# An antibody Fv against a VOC domain protein

The target was a VOC domain-containing protein from the Terrabacteria group, possibly one domain of a longer chain. Its site combined an exposed hydrophobic patch with acidic side chains and a stretch near the C-terminus.

Target sequence: MDTFEQNPGIKSADHIALRVADYDQSVRFYTGTLGFELETEWTLGEAAPGLRFAYVRLGSFKIEIIGDGQLTPAPATVDIPDHLSRSGFIHLCLRVENLNDTLAELRRRGVEVFVEPFDVEPISQHLALIKDNSGNVIELAQAFAS

Starting Fv: VH: EVQLVESGGGLIQPGGSLRLSCAASGLTISRVGISWVRQAPGKGLEWVSVIDVFGSTYYADSVKGRFTISRDNSKNTLYLQMNSLRAEDTAVYYCARHDAFSDSWGQGTLVTVSS VL: DIQMTQSPSSLSASVGDRVTITCQASQDINKLLNWYQQKPGKAPKLLIYDADELQTGVPSRFSGSGSGTDFTFTISSLQPEDIATYYCQQRKSSKQTFGQGTRLEIK

Here is the predicted structure of the unmutated complex.
Amino acid sequence: MDTFEQNPGIKSADHIALRVADYDQSVRFYTGTLGFELETEWTLGEAAPGLRFAYVRLGSFKIEIIGDGQLTPAPATVDIPDHLSRSGFIHLCLRVENLNDTLAELRRRGVEVFVEPFDVEPISQHLALIKDNSGNVIELAQAFAS
Amino acid sequence: EVQLVESGGGLIQPGGSLRLSCAASGLTISRVGISWVRQAPGKGLEWVSVIDVFGSTYYADSVKGRFTISRDNSKNTLYLQMNSLRAEDTAVYYCARHDAFSDSWGQGTLVTVSS
Amino acid sequence: DIQMTQSPSSLSASVGDRVTITCQASQDINKLLNWYQQKPGKAPKLLIYDADELQTGVPSRFSGSGSGTDFTFTISSLQPEDIATYYCQQRKSSKQTFGQGTRLEIK
């Protein structure tokens, strides 16, 4: 009996989807404010009435923005304990070289700093949380200096 | 502009209780770590307590069991409940941001514990 | 708990002198160390964070270095307005203890 393969045939991560109320505003936020590149846009007609889709990409990391149409909004997240009590994919993380400088520039661009910088020593990271234009939480991470 | 304003200091007898307040503006108290730091007259800074962004609380050994840090998010205010006060608790008490990349300190409030 | 031992406890120097203050942690704190300046009657002011990062608006004559357990704070050319007490603080643990302070005076 041969040993079973550990990998079930999964090649790579491709994207994560983000549901938003205002498609145009979210595409502008991720491309114009955060520096993602718009890769492609599409619709699905009657199969997904009123919905608009985009891939926005930063390096190999890709987000599918799904906007407009009928949306059931989630309650606004108010602090870290609230954030950690919610199930699902609760945030994405973007690596930064200098957290202080990046936060200063994002504040200048009008981005909400949701949680001010804090350290998580077990993983050796300086972290902060921002919110996108729709109230979704984005983590910014800078590793401790060596 | 971030402002932190302490209040509630005064003269109290040993064994008494006092509650300090730190009213914040320009930041949301539940979204930043905030500490109490004290300084006895003519002495150095002593860290007293913190409530972090996770809501976890920590205390210096010298005050553990007697002091309680808390916050009221609706009033954007940090508190320090001080019980069983001793002469060695006499100090100026500051509230200060815990954030490593910036700081904001209040002006301090004096607590005098004298028999 | 992490103890911070600061040296010297007091220091007298002339305007223009290079001033060095040291801080030693009782265990490895990586670069999680802040330096503060406190003038009489005032709240402390952050000068340097993460051992060697200069806070916005702080003059370039101030600097810091070190990692692990041994840290150094330097004023490259002492100015009259630098008369103050200086403190290190570790930020490795949630109990963010201070050094005992260094009082700096002009000769």

The structures and binding effects described here all came from computation, not experiment. Numbering runs sequentially along each chain. Antibody residues carry a VH or VL label, and unlabelled residues belong to the target.

## The hydrophobic patch and its rim

The first mutant combined VH Ser30 to Asp, VH Arg31 to Glu and VH Phe54 to Leu. The serine had grazed Val78 and Asp79. The arginine had formed a salt bridge with Glu112, hydrogen-bonded to the Val78 and Glu116 backbones and touched Phe114, while the phenylalanine had rested on Ile80, Leu84 and Phe118.

This mutant ranked far worse and had no reliable pose. Adding acids near target acids and shrinking a hydrophobic contact could both have hurt.

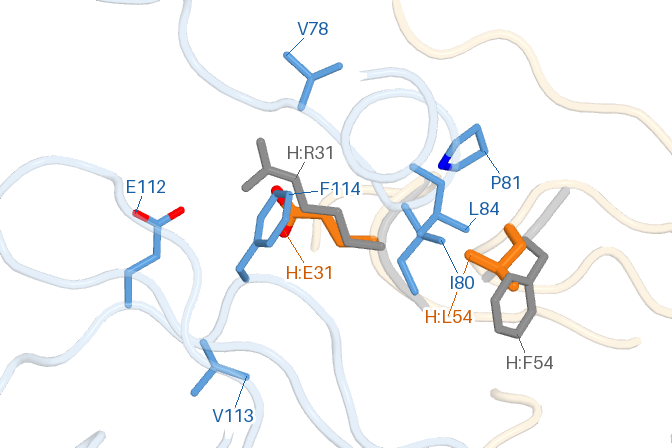
VH Arg31 to Glu and VH Phe54 to Leu, overlaid on the earlier pose near Ile80, Leu84 and Glu112, with old side chains gray, new ones orange and target residues blue. These views use one predicted model apiece and draw its polar contacts as dashes; the text counts only contacts that most of the models share.

## The light chain loops and the Glu116 region

In CDR-L1, VL Asn30 to Arg replaced a residue that only brushed Phe144. Predicted binding improved, making this the running best. The arginine hydrogen-bonded to Ser124 and lay against Phe144, probably because its length let it make both contacts. Elsewhere, VL Lys92 lost its salt bridge to Glu121.

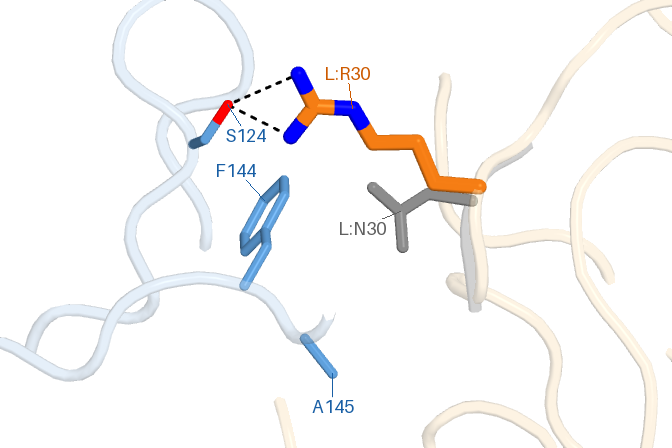
VL Asn30 to Arg beside Ser124, Phe144 and Ala145.

VH Val32 to Ala came together with VL Lys92 to Thr. The valine had touched Glu116, and the lysine Glu121. The pair was predicted to bind better, and both replacements were carried forward. Alanine kept its contact, threonine only skimmed Glu121, and VH Leu27 now reached Glu116. Smaller side chains may have let the loops settle closer, though neither was tested alone.

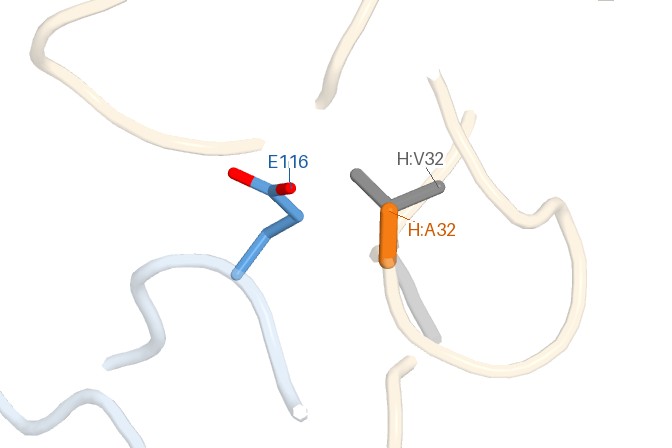
VH Val32 to Ala next to Glu116.

VL Asp50 to Ser altered a CDR-L2 residue that hydrogen-bonded to His126. It was predicted to diminish binding. Serine made only faint contact with the histidine, and VL Tyr49 stopped leaning on Asn100. The longer, charged aspartate apparently suited His126 better.

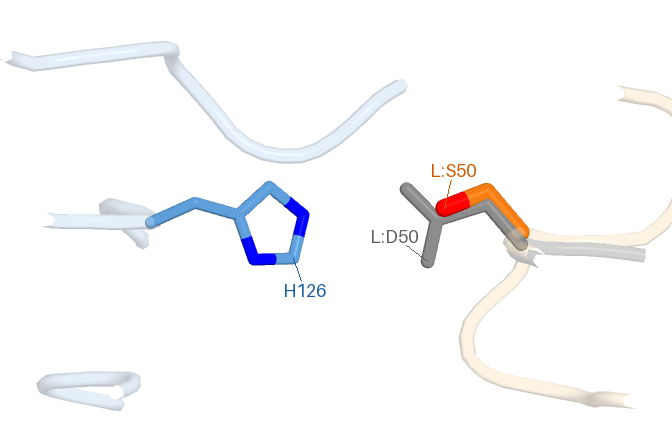
VL Asp50 to Ser facing His126.

VL Lys31 to Arg exchanged one basic residue for another where the lysine lay against Ala145. Predicted binding was essentially unchanged, so the running best stayed. Arginine made the same contact, seemingly with no use for its extra hydrogen-bond donors.

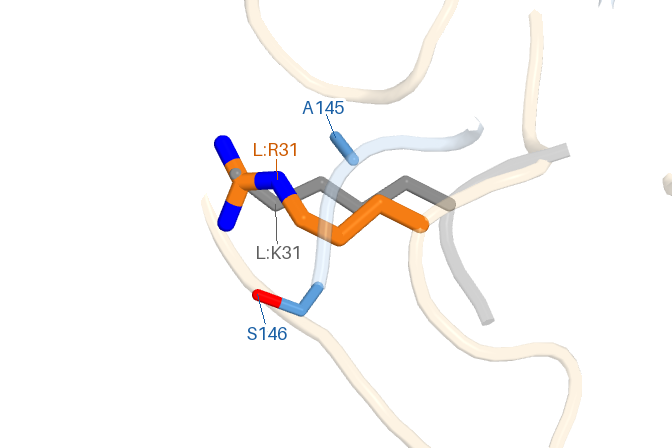
VL Lys31 to Arg near Ala145 and Ser146.

## In and around the CDR3 loops

The next mutant paired VH Gly33 to Phe with VL Lys31 to Arg. The glycine had no lasting target contact, and the lysine touched Ala145. The combination ranked far worse. The arginine reached Ser146 as well, but the phenylalanine found no partner, and VL Arg30 slipped off Phe144. Since the arginine alone had been neutral, suspicion fell on the phenylalanine.

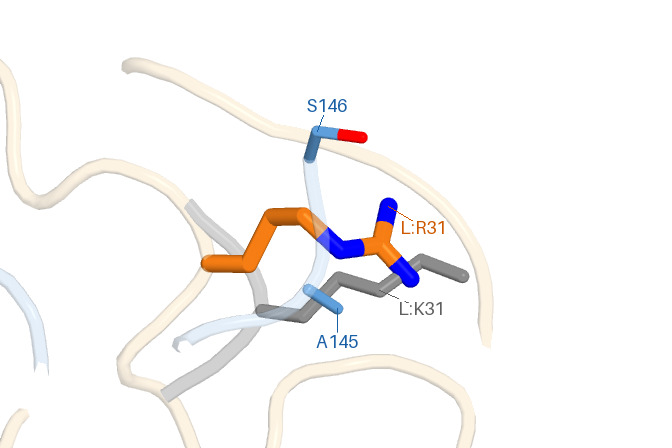
VL Lys31 to Arg in the double mutant, with Ala145 and Ser146.

VH Gly33 to Phe was also combined with VL Gln96 to Arg, another position without a steady target contact. Predicted binding was greatly reduced. Neither new side chain engaged the target, while VL Ser93 lost a backbone hydrogen bond to Glu121 and VL Tyr49 its packing against Asn100. Any damage was probably indirect.

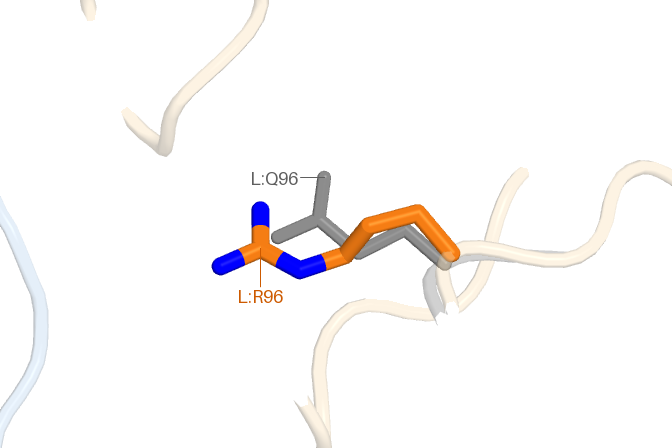
VL Gln96 to Arg, with no target residue close enough to draw.

Within CDR-H3, VH Arg97 to Tyr accompanied VH Phe101 to Ile. The arginine had formed a salt bridge with Glu116, despite sitting near the like charge of Arg107. The phenylalanine had nestled among Leu99, Asn100, Pro117 and His126.

The mutant was predicted to bind worse. Tyrosine hydrogen-bonded to Glu116, and isoleucine kept the same neighbours while adding a backbone hydrogen bond to Asn100. These may have been poor substitutes for a charge pair and a broad aromatic ring.

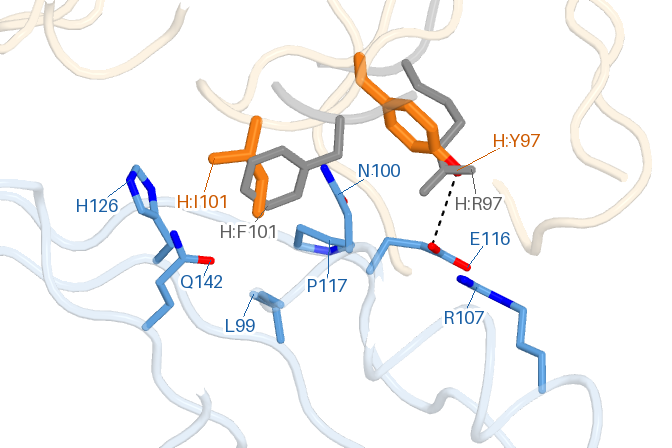
VH Arg97 to Tyr and VH Phe101 to Ile among Leu99, Asn100, Glu116, Pro117 and His126.

VH Gly33 to Phe was then tried alone, still starting from a glycine with no stable target contact. It ranked far worse, so this replacement was enough to account for both earlier setbacks that contained it. The ring never engaged the target, and the contacts offered no explanation. It may have crowded neighbouring antibody loops.

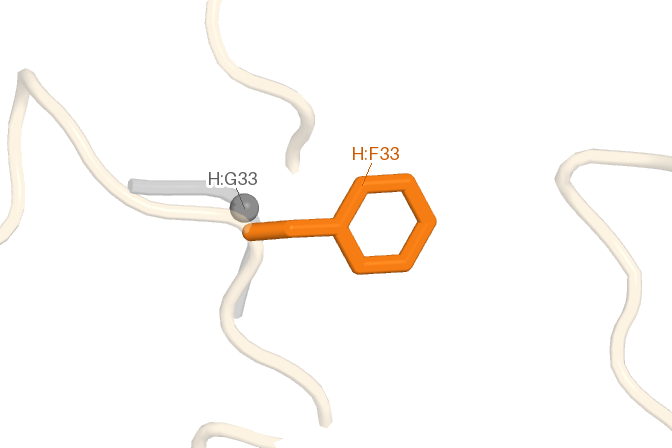
VH Gly33 to Phe, with no target residue within drawing range.

## Contacts across both chains

Another mutant joined VH Arg31 to Tyr, VH Phe54 to Tyr and VL Arg91 to Gln. VH Arg31 had bridged to Glu112 and contacted Val78, Phe114, Val115 and Glu116. VH Phe54 had covered Ile80, Leu84 and Phe118, and VL Arg91 had paired with Asp119.

The ranking was far worse, and no dependable pose emerged. Removing two salt-bridging arginines and bringing a hydroxyl to a greasy patch were plausible but inseparable causes.

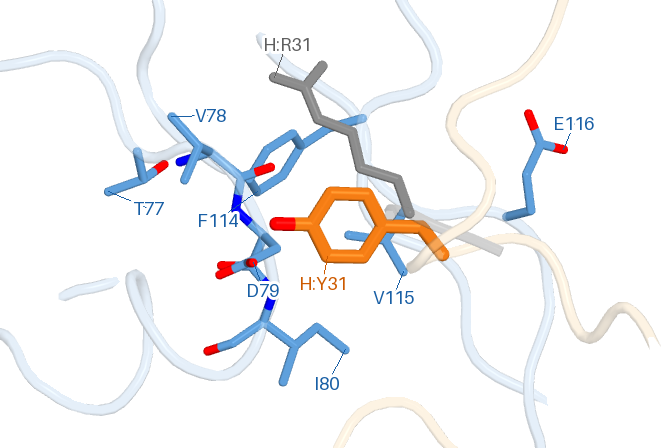
VH Arg31 to Tyr, overlaid on the earlier pose beside Val78, Phe114, Val115 and Glu116.

VH Gly55 to Ala, VH His98 to Leu and VL Lys31 to Arg were made together. Only the lysine had a steady target contact, with Ala145. The trio was predicted to boost binding and became the running best.

The alanine grazed Pro81, the leucine stayed clear of the target, the arginine kept Ala145, and VL Leu32 gained Glu121. Given the arginine's earlier neutrality, the benefit probably came from one or both VH replacements, perhaps through loop shape.

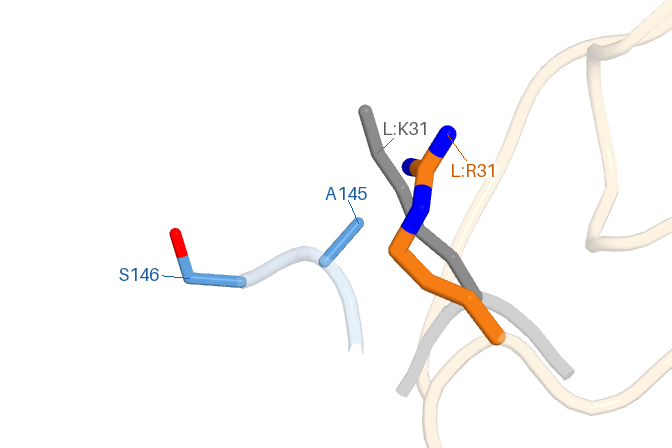
VL Lys31 to Arg in the triple mutant, near Ala145 and Ser146.

Next came VH Arg31 to Lys with VL Arg31 to Leu. The VH arginine had held its network around Val78, Glu112 and Phe114, while the VL arginine touched Ala145. Predicted binding was reduced. Leucine contacted Ala145 and Ser146, but lysine retained only Phe114 and the backbone bond to Glu116. Positive charge alone apparently could not reproduce the contacts of arginine's forked tip.

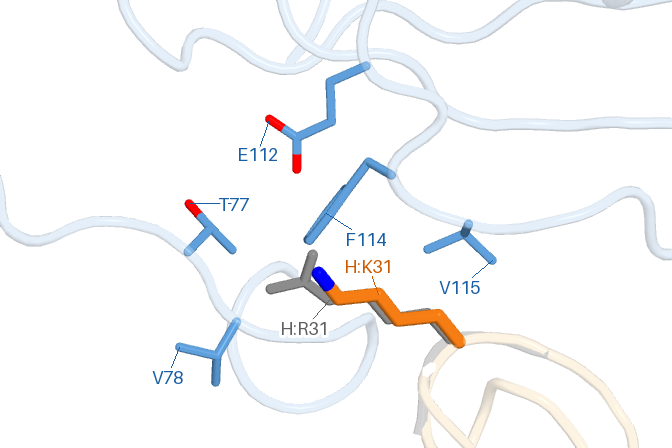
VH Arg31 to Lys near Val78, Glu112, Phe114 and Val115.

## CDR-L1 and the target's C-terminal stretch

VH Ala55 to Ile was paired with VL Arg30 to Trp. The alanine had just reached Pro81, and the arginine had engaged Ser124 and Phe144. This mutant ranked worse. Isoleucine met Pro81 more fully, but tryptophan traded both of the arginine's partners for Glu121, and VH Arg31 let go of Val78. Those losses probably outweighed the added packing.

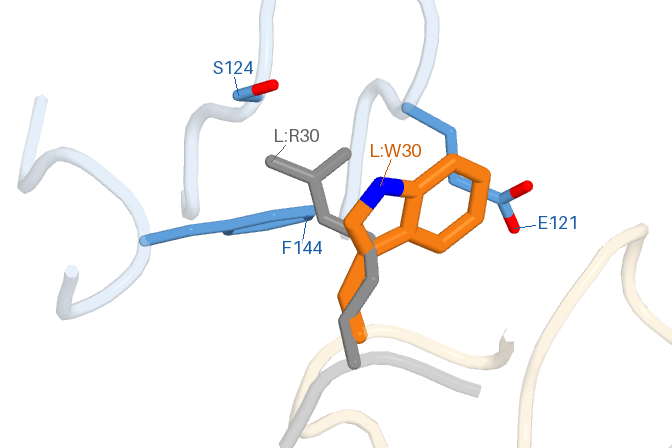
VL Arg30 to Trp with Glu121, Ser124 and Phe144.

A further mutant carried VH Ser30 to Gln, VH Phe101 to Thr and VL Arg30 to Ser. The original residues had touched, respectively, Asp79, the cluster of Leu99, Asn100, Pro117 and His126, and the Ser124 and Phe144 pair.

It was predicted to bind worse. Glutamine hydrogen-bonded to Asp79, and new hydrogen bonds reached Asn100 and Ala145. However, threonine gave up Leu99 and Pro117, and VL Ser30 made no steady contact. The added polar bonds seemingly could not repay the shrinking of two large side chains.

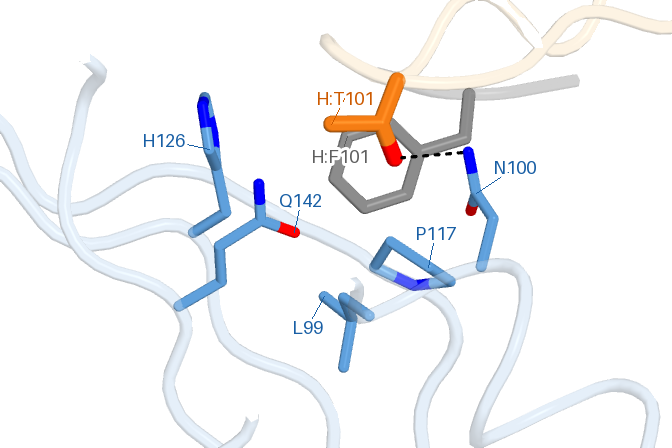
VH Phe101 to Thr beside Leu99, Asn100, Pro117 and His126.

VL Leu32 to Pro changed a residue lying against Glu121 and Phe144. Predicted binding fell. Proline kept only Phe144, and although VL Arg30 gained a salt bridge to Glu121, contacts with Val78, Asn100 and Glu116 thinned. Its short, rigid ring may have shifted the loop and the whole pose.

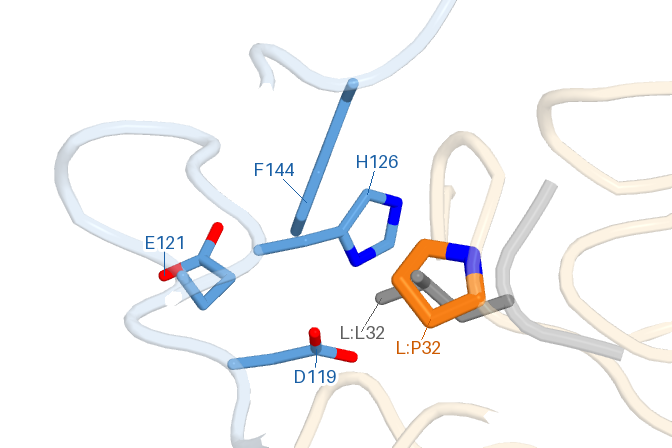
VL Leu32 to Pro near Glu121 and Phe144.

VL Arg31 to Leu, on its own, removed the charge from a residue touching Ala145. The mutant ranked about the same and was not kept. Leucine preserved the contact, suggesting that charge mattered little here and that VH Arg31 to Lys had driven the decline when the two were combined.

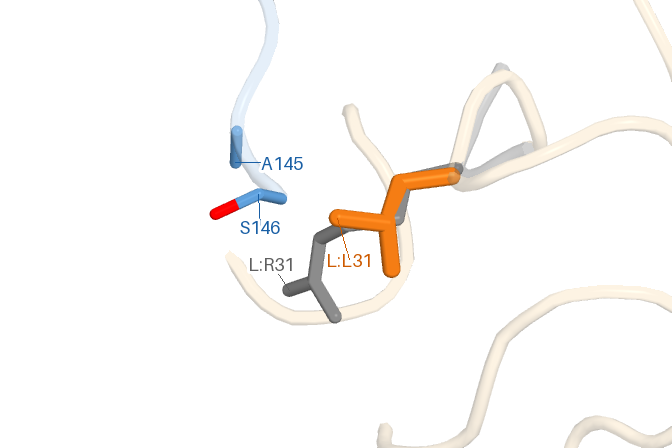
VL Arg31 to Leu beside Ala145 and Ser146.

## The interface as a whole

The best design carried VH Val32 to Ala, VH Gly55 to Ala, VH His98 to Leu, VL Asn30 to Arg, VL Lys31 to Arg and VL Lys92 to Thr. It ranked far better than the starting Fv, with a confidently predicted interface.

Final Fv: VH: EVQLVESGGGLIQPGGSLRLSCAASGLTISRAGISWVRQAPGKGLEWVSVIDVFASTYYADSVKGRFTISRDNSKNTLYLQMNSLRAEDTAVYYCARLDAFSDSWGQGTLVTVSS VL: DIQMTQSPSSLSASVGDRVTITCQASQDIRRLLNWYQQKPGKAPKLLIYDADELQTGVPSRFSGSGSGTDFTFTISSLQPEDIATYYCQQRTSSKQTFGQGTRLEIK

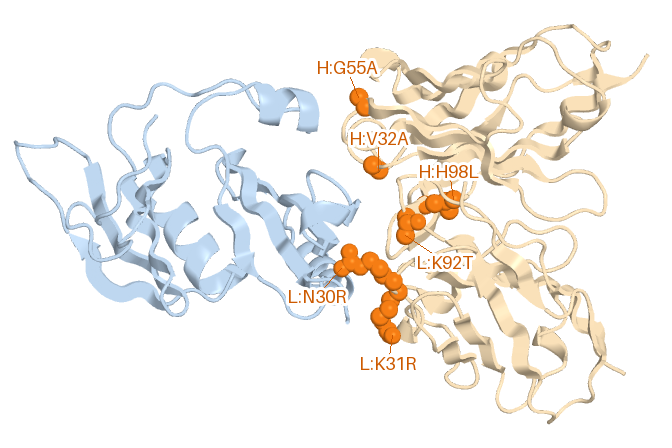
The final complex, with the target pale blue, the binder pale orange and side chains that differ from the start as orange spheres.

The predictions favored arginine at VH 31, spanning Val78 and Glu112, and at VL 30, reaching Ser124 and Phe144. They also favored VL Asp50 opposite His126 and VL Leu32 against Glu121 and Phe144. With less certainty, since these were only changed in combination, they supported VH Arg97 for Glu116, VH Phe54 on the Ile80 patch and VH Phe101 by Leu99 and Pro117.

VL 31 accepted lysine, arginine or leucine. The models argued against phenylalanine at VH 33, proline at VL 32, and giving up salt bridges or broad packing in exchange for extra hydrogen bonds.